The target is an AlpA family transcriptional regulator from Comamonadaceae, or possibly one domain of it. Its binding site spans helix, strand and loop, and combines nonpolar side chains with several positively charged ones.

Target sequence: MQLHPTARQFDALPDEGLIRLAQLVASPKNPAAPVPISASSLWRMVKAGTFPAPLKLGAKTTCWRVADVRRWLAQQEVA

Starting minibinder, 79 residues: PSLSELASRTTALLDRLTYLAPDDEKVDDFIANAHYEIWETWKPYDASKTPEAEKKGAKKVEKLKARVSKVVAKHEAAQ

This is the structural model for those sequences.
Amino acid sequence: MQLHPTARQFDALPDEGLIRLAQLVASPKNPAAPVPISASSLWRMVKAGTFPAPLKLGAKTTCWRVADVRRWLAQQEVA
Amino acid sequence: PSLSELASRTTALLDRLTYLAPDDEKVDDFIANAHYEIWETWKPYDASKTPEAEKKGAKKVEKLKARVSKVVAKHEAAQ
């Protein structure tokens, strides 16, 4: 297994930044997304309270705080 | 159909739309906002679990499903 540059864009984002769904989850156009699950799976987790809730920028932009996603990812890395 | 069933059917359409229109920022935002609307509709139902909340939620998601279906059909026709 190799760690690869597709996670690099996410790693460079500031904690104060926001990320949109398409850049966050795995899809045909972003198969190496930082959260390696489908949009459908992510929304099931939001519904269950096991993934951070989104926020809206105005009426048309749904996004997440990068800090919240990083915190969630750190929780998944427990050995 | 139930709120849960309408949400599931709408999610399946959104999954299809992801594959039909890759790298289209407007479609990406539409998909994310549609998922947000489903989650926002589910929250009051989950909080109360009343028949009134179910009926209101199902009506909202049914209208959303109709909107998503039209967008999917447009993109399928453009293939």

The binder's second helix lies against target Leu21, Trp43, Val46 and Pro54, and also reaches target Arg20, Lys47, Lys56 and Thr62. Its first helix meets target Pro28 and Ser40. All structures and binding effects described here are computed, not measured. Each variant mutates the baseline, the best binder so far.

What happens with Asn33→Lys, in the second helix?

Result: Predicted binding is greatly reduced. Binder Asn33 hydrogen-bonds to target Lys56, Thr62 and the Lys60 backbone, whereas the variant has no reliable pose. Lysine probably sacrifices those bonds while bringing like charges together.

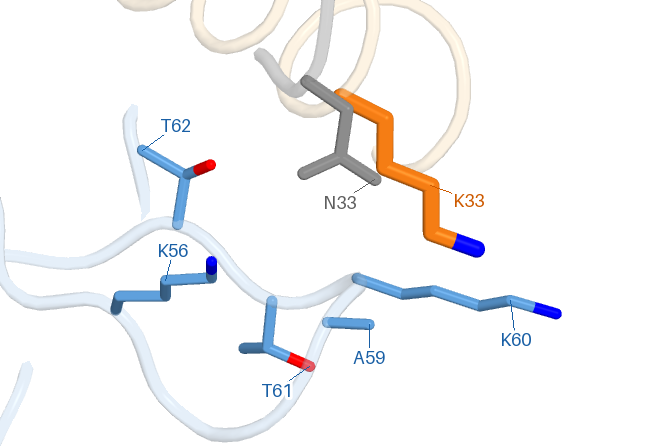
Asn33→Lys beside target Lys56, Lys60 and Thr62, with the old side chain gray, the new one orange and target residues blue. Throughout, dashed lines are the polar contacts of just the one model drawn; the discussion ignores those that don't recur across predictions.

How does its neighbour respond to Ala32→Asn?

Result: Predicted binding is essentially unchanged, so the baseline stays. Asparagine keeps alanine's contact with target Leu21 and adds a hydrogen bond to target Trp43. Packing lost at binder Thr11, Tyr19 and Asp28 may offset that gain.

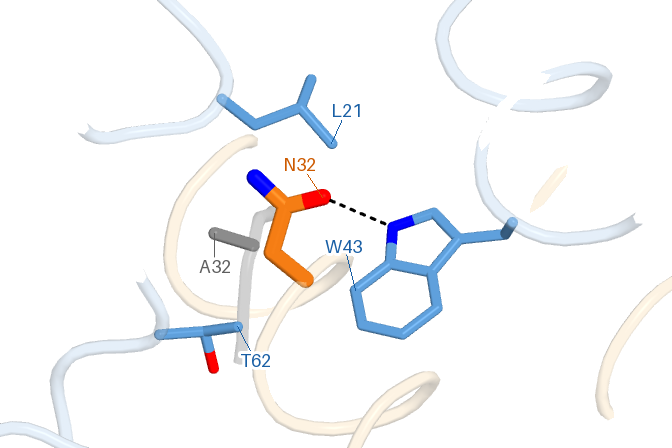
Ala32→Asn with target Leu21, Trp43 and Thr62.

What about Ala21→Gly and Pro22→Gln in a loop, with Glu25→Ala and Tyr36→Leu in the second helix?

Result: The modelled interaction gets weaker, and the binder's placement becomes uncertain. Removing Glu25's salt bridge to target Arg20, or Tyr36's ring from beside target Trp43 and Pro54, could be responsible, but no mutation is isolated.

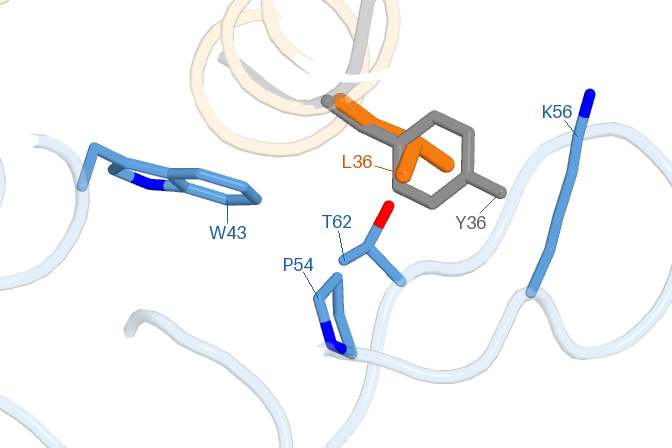
Tyr36→Leu with target Trp43, Pro54, Lys56 and Thr62.

What comes of Thr11→Glu and Thr18→Glu in the first helix, plus Tyr36→Phe and Trp42→Arg in the second?

Result: Predicted binding stays about level, and none is kept. Phenylalanine retains much of tyrosine's packing, trading target Trp43 for Leu55. Glu11 loses threonine's contact with target Ser40, and Arg42 puts a like charge near target Lys47, while binder Asn33 gains a hydrogen bond to the target's Thr62 backbone.

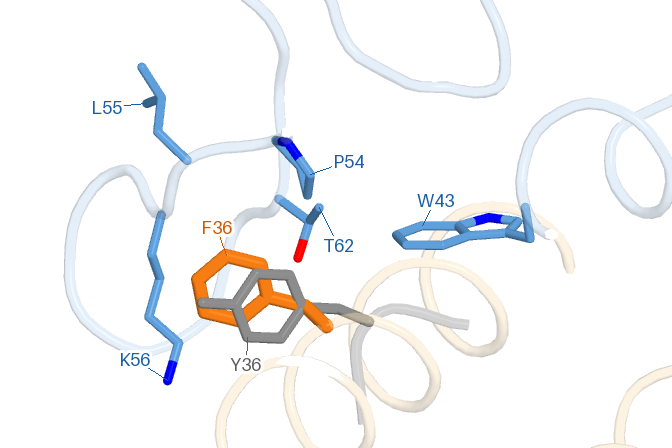
Tyr36→Phe with target Trp43, Pro54, Leu55, Lys56 and Thr62.

How does Thr10→Val in the first helix fare alongside Trp42→Asp, Pro44→Lys and Ala47→Lys in the second?

Result: The modelled interaction is about as strong, and the baseline stands. Asp42 replaces tryptophan's packing against target Lys47 with a salt bridge, suggesting that either can serve. The other mutated positions make no lasting target contact.

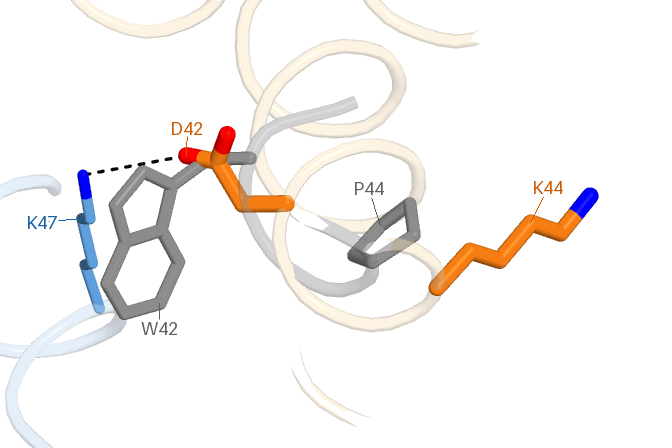
Trp42→Asp and Pro44→Lys with target Lys47.

What does Asp15→Gln do in the first helix?

Result: It leaves predicted binding roughly unchanged and is not adopted. Aspartate hydrogen-bonds to target Ser40, which glutamine only grazes, so that bond appears dispensable.

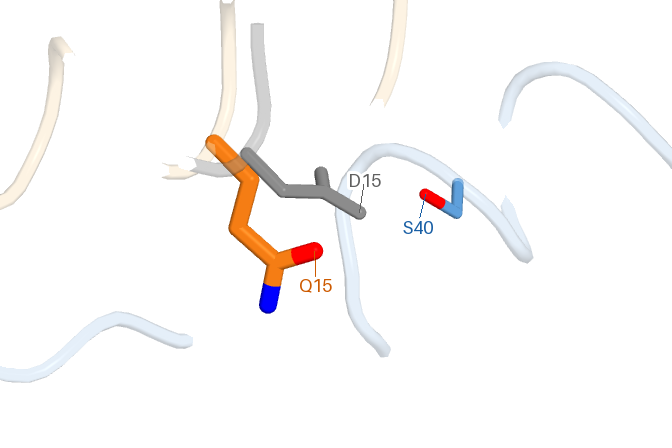
Asp15→Gln beside target Ser40.

And Asp15→Gly at the same position?

Result: Predicted binding is reduced, with no dependable pose. Since glutamine also gives up the bond to target Ser40, the likelier cause is glycine's flexibility, which tends to destabilize helices.

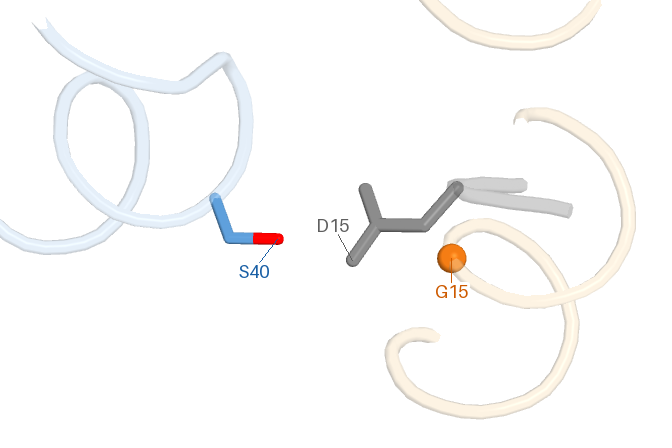
Asp15→Gly beside target Ser40.

What follows from Arg9→Glu, also in the first helix?

Result: Predicted binding hardly moves, and Arg9 stays. Neither side chain steadily touches the target, which probably explains why reversing the charge matters little.

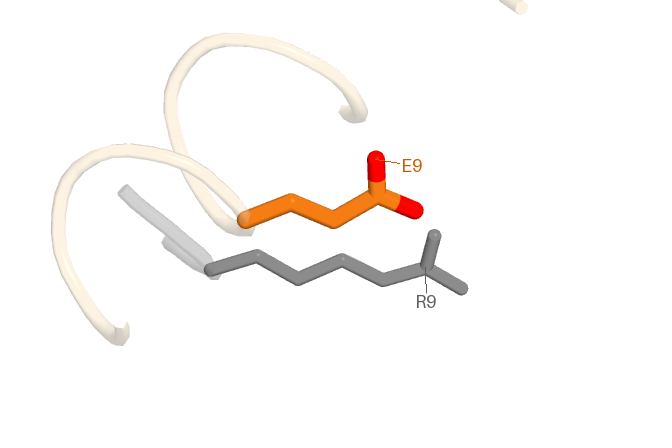
Arg9→Glu, with no target residue near enough to draw.

How does the loop mutation Asp23→Glu fare?

Result: The modelled interaction is much the same. Aspartate brushes target Lys29, while the longer glutamate hydrogen-bonds to target His4. The new bond brings no evident advantage, and Asp23 remains.

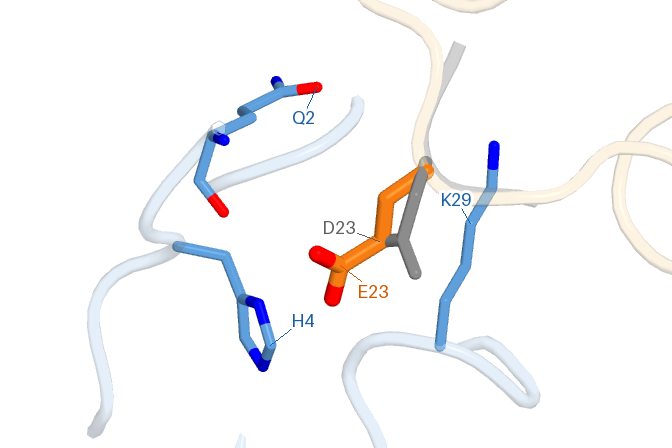
Asp23→Glu with target Gln2, His4 and Lys29.

Back in the second helix, what does Ala32→Lys do?

Result: Predicted binding is sharply reduced, and the variant cannot be placed reliably. Alanine's methyl group rests against target Leu21. A long, charged side chain probably fits poorly in that nonpolar spot.

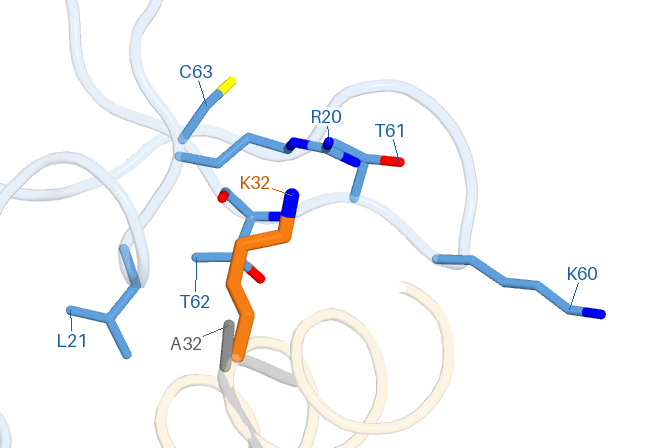
Ala32→Lys laid onto the earlier design's pose, with target Arg20, Leu21, Lys60 and Thr62.

What if Asp15→Ser, Asp29→Asn, Ala32→Gly and Tyr36→Phe come together?

Result: The modelled interaction gets much weaker, leaving no trustworthy pose. The variant removes the charge that Asp29 pairs with target Arg20 and the methyl that Ala32 sets against target Leu21. Either could matter, but the mutations cannot be judged separately.

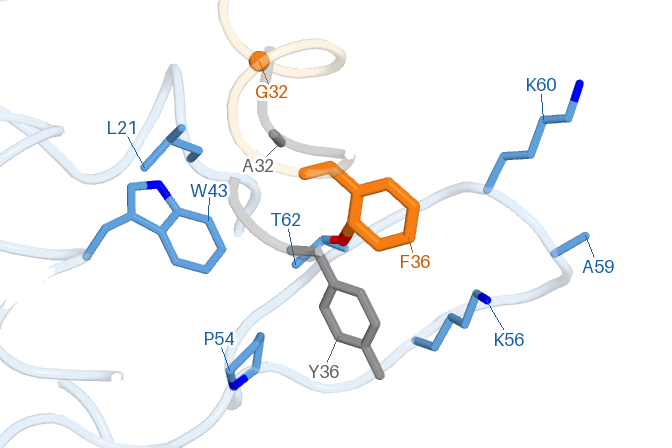
Tyr36→Phe and Ala32→Gly with target Leu21, Trp43, Pro54, Lys56 and Thr62.

What is the effect of Asp29→Glu, in the second helix?

Result: Predicted binding is about unchanged, and the starting design remains the baseline. Both acids form a salt bridge with target Arg20, whose flexible side chain may accommodate either length.

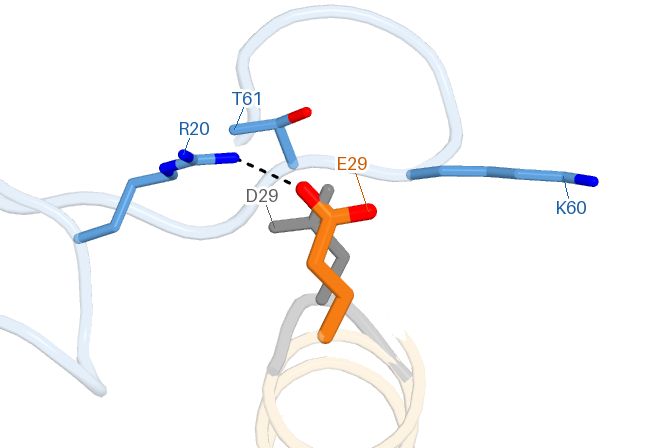
Asp29→Glu with target Arg20, Lys60 and Thr61.

Further along that helix, what about His35→Phe?

Result: Predicted binding is improved, and this variant becomes the baseline. Histidine lies against target Trp43; phenylalanine keeps that contact and also reaches target Leu21, Ala39 and Ser40. The larger, nonpolar ring seems to fill this patch better, although binder Thr11 loses its contact with target Ser40.

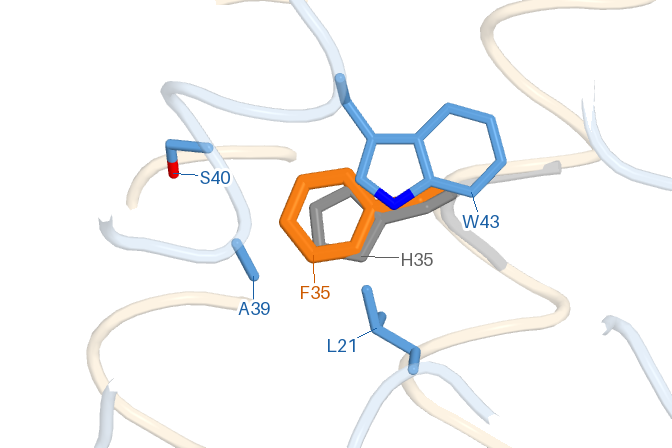
His35→Phe with target Leu21, Ala39, Ser40 and Trp43.

How does Tyr36→Trp fare next door?

Result: The modelled interaction becomes far weaker. Tryptophan still meets target Trp43, Pro54 and Lys56, but no longer Thr62. Binder Asn33 loses its hydrogen bond to that threonine, and binder Asp28 its packing against target Ala22, suggesting that the bulkier ring shifts the helix.

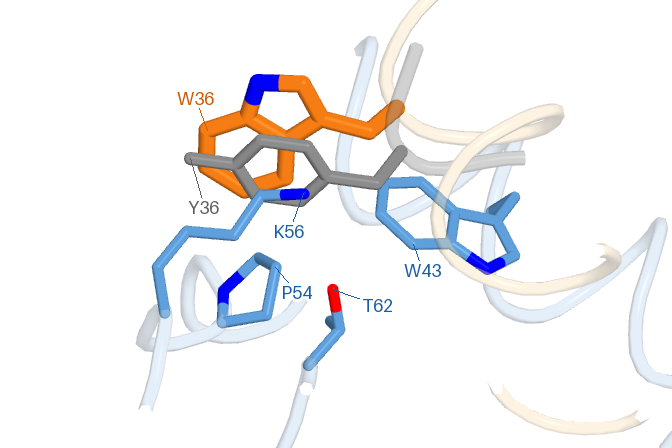
Tyr36→Trp with target Trp43, Pro54, Lys56 and Thr62.

And Tyr36→Met?

Result: Predicted binding is reduced. Methionine lacks tyrosine's contact with target Trp43, and binder Asn33 loses its hydrogen bonds to target Lys56 and Thr62. A new salt bridge from binder Glu40 to target Lys56 apparently does not compensate.

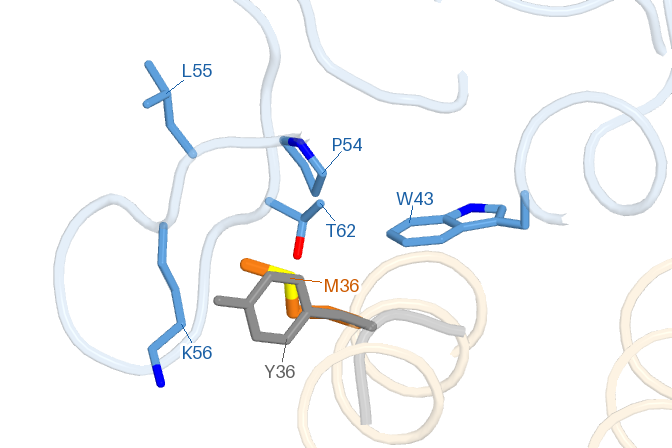
Tyr36→Met with target Trp43, Pro54, Leu55, Lys56 and Thr62.

What happens when Tyr36→Trp joins Tyr19→Phe in the first helix, Pro44→Ala in the second and Lys60→Leu in the third?

Result: The modelled interaction gets stronger, and all four enter the baseline. Trp36 now keeps tyrosine's partners, including target Thr62, and adds target Leu55. Binder Asn33 retains its hydrogen bonds, and binder Ala32 gains contact with target Thr62. Phe19 rests on target Pro28 as tyrosine does, while binder positions 44 and 60 have no steady target contact before or after.

Because tryptophan alone greatly reduces predicted binding, its companions evidently matter. Replacing a helix-distorting proline might help the ring settle, but no single mutation can be credited.

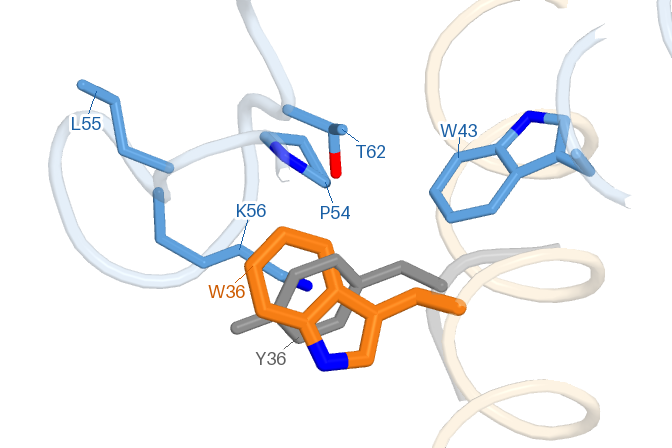
Tyr36→Trp with target Trp43, Pro54, Leu55, Lys56 and Thr62.

What does Ala32→His do on this baseline?

Result: Predicted binding is greatly reduced, and no convincing pose emerges. Alanine now touches both target Leu21 and Thr62, probably leaving too little room for a ring.

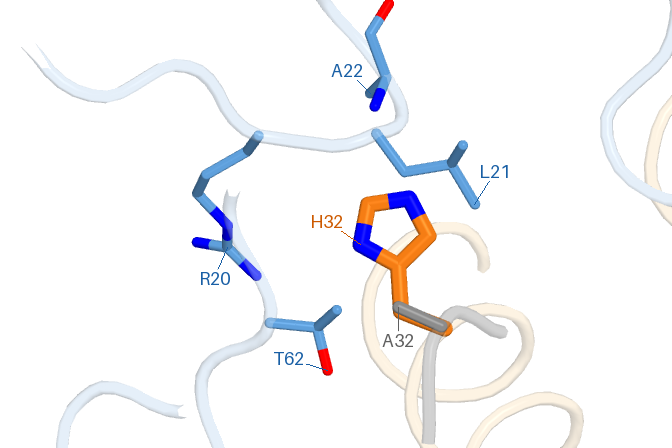
Ala32→His with target Arg20, Leu21, Ala22 and Thr62.

What about Thr18→Val, in the first helix?

Result: Predicted binding is improved, and the mutation is kept. Threonine grazes target Ser27 and Lys29; valine lightly touches target Val25, Ala26, Ser27 and Ala39. A methyl in place of a hydroxyl may suit these mostly nonpolar neighbours, but such faint contacts do not clearly explain the gain.

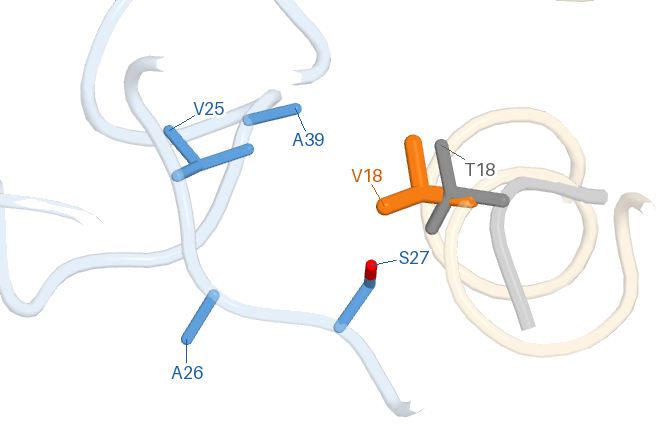
Thr18→Val with target Val25, Ala26, Ser27 and Ala39.

The best design overall carries Thr18→Val, Tyr19→Phe, His35→Phe, Tyr36→Trp, Pro44→Ala and Lys60→Leu. Its predicted binding is greatly improved over the start, and its interface is modelled with confidence.

Final sequence: PSLSELASRTTALLDRLVFLAPDDEKVDDFIANAFWEIWETWKAYDASKTPEAEKKGAKLVEKLKARVSKVVAKHEAAQ

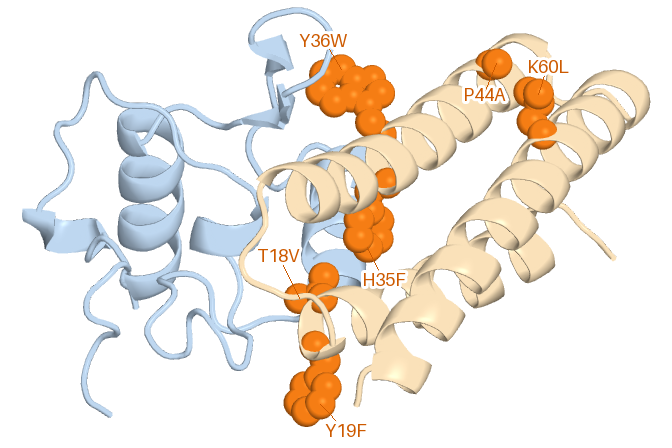
The whole final complex, with the target pale blue, the binder pale orange and side chains that differ from the start as orange spheres.

What does this target want from a binder?

The predictions favor an aromatic face on the second helix, gathered around target Trp43. Binder Phe35 extends toward target Leu21 and Ala39, and binder Trp39, never varied, covers target Val46, Lys47 and Pro54. Binder position 36 suits an aromatic ring against target Pro54, Lys56 and Thr62, though tryptophan is favored only with its accompanying mutations.

Beside that face, the models favor a small residue at binder position 32, and asparagine at 33 to hydrogen-bond with target Lys56, Thr62 and the Lys60 backbone. Acids at binder positions 25 and 29 pair with target Arg20, although neither is removed on its own. In the first helix, valine is favored over threonine at 18.

The predictions argue against lysine or histidine at binder position 32, lysine at 33, methionine at 36 and glycine at 15. An added hydrogen bond or salt bridge does not necessarily strengthen the modelled interaction, particularly when existing contacts are lost in exchange.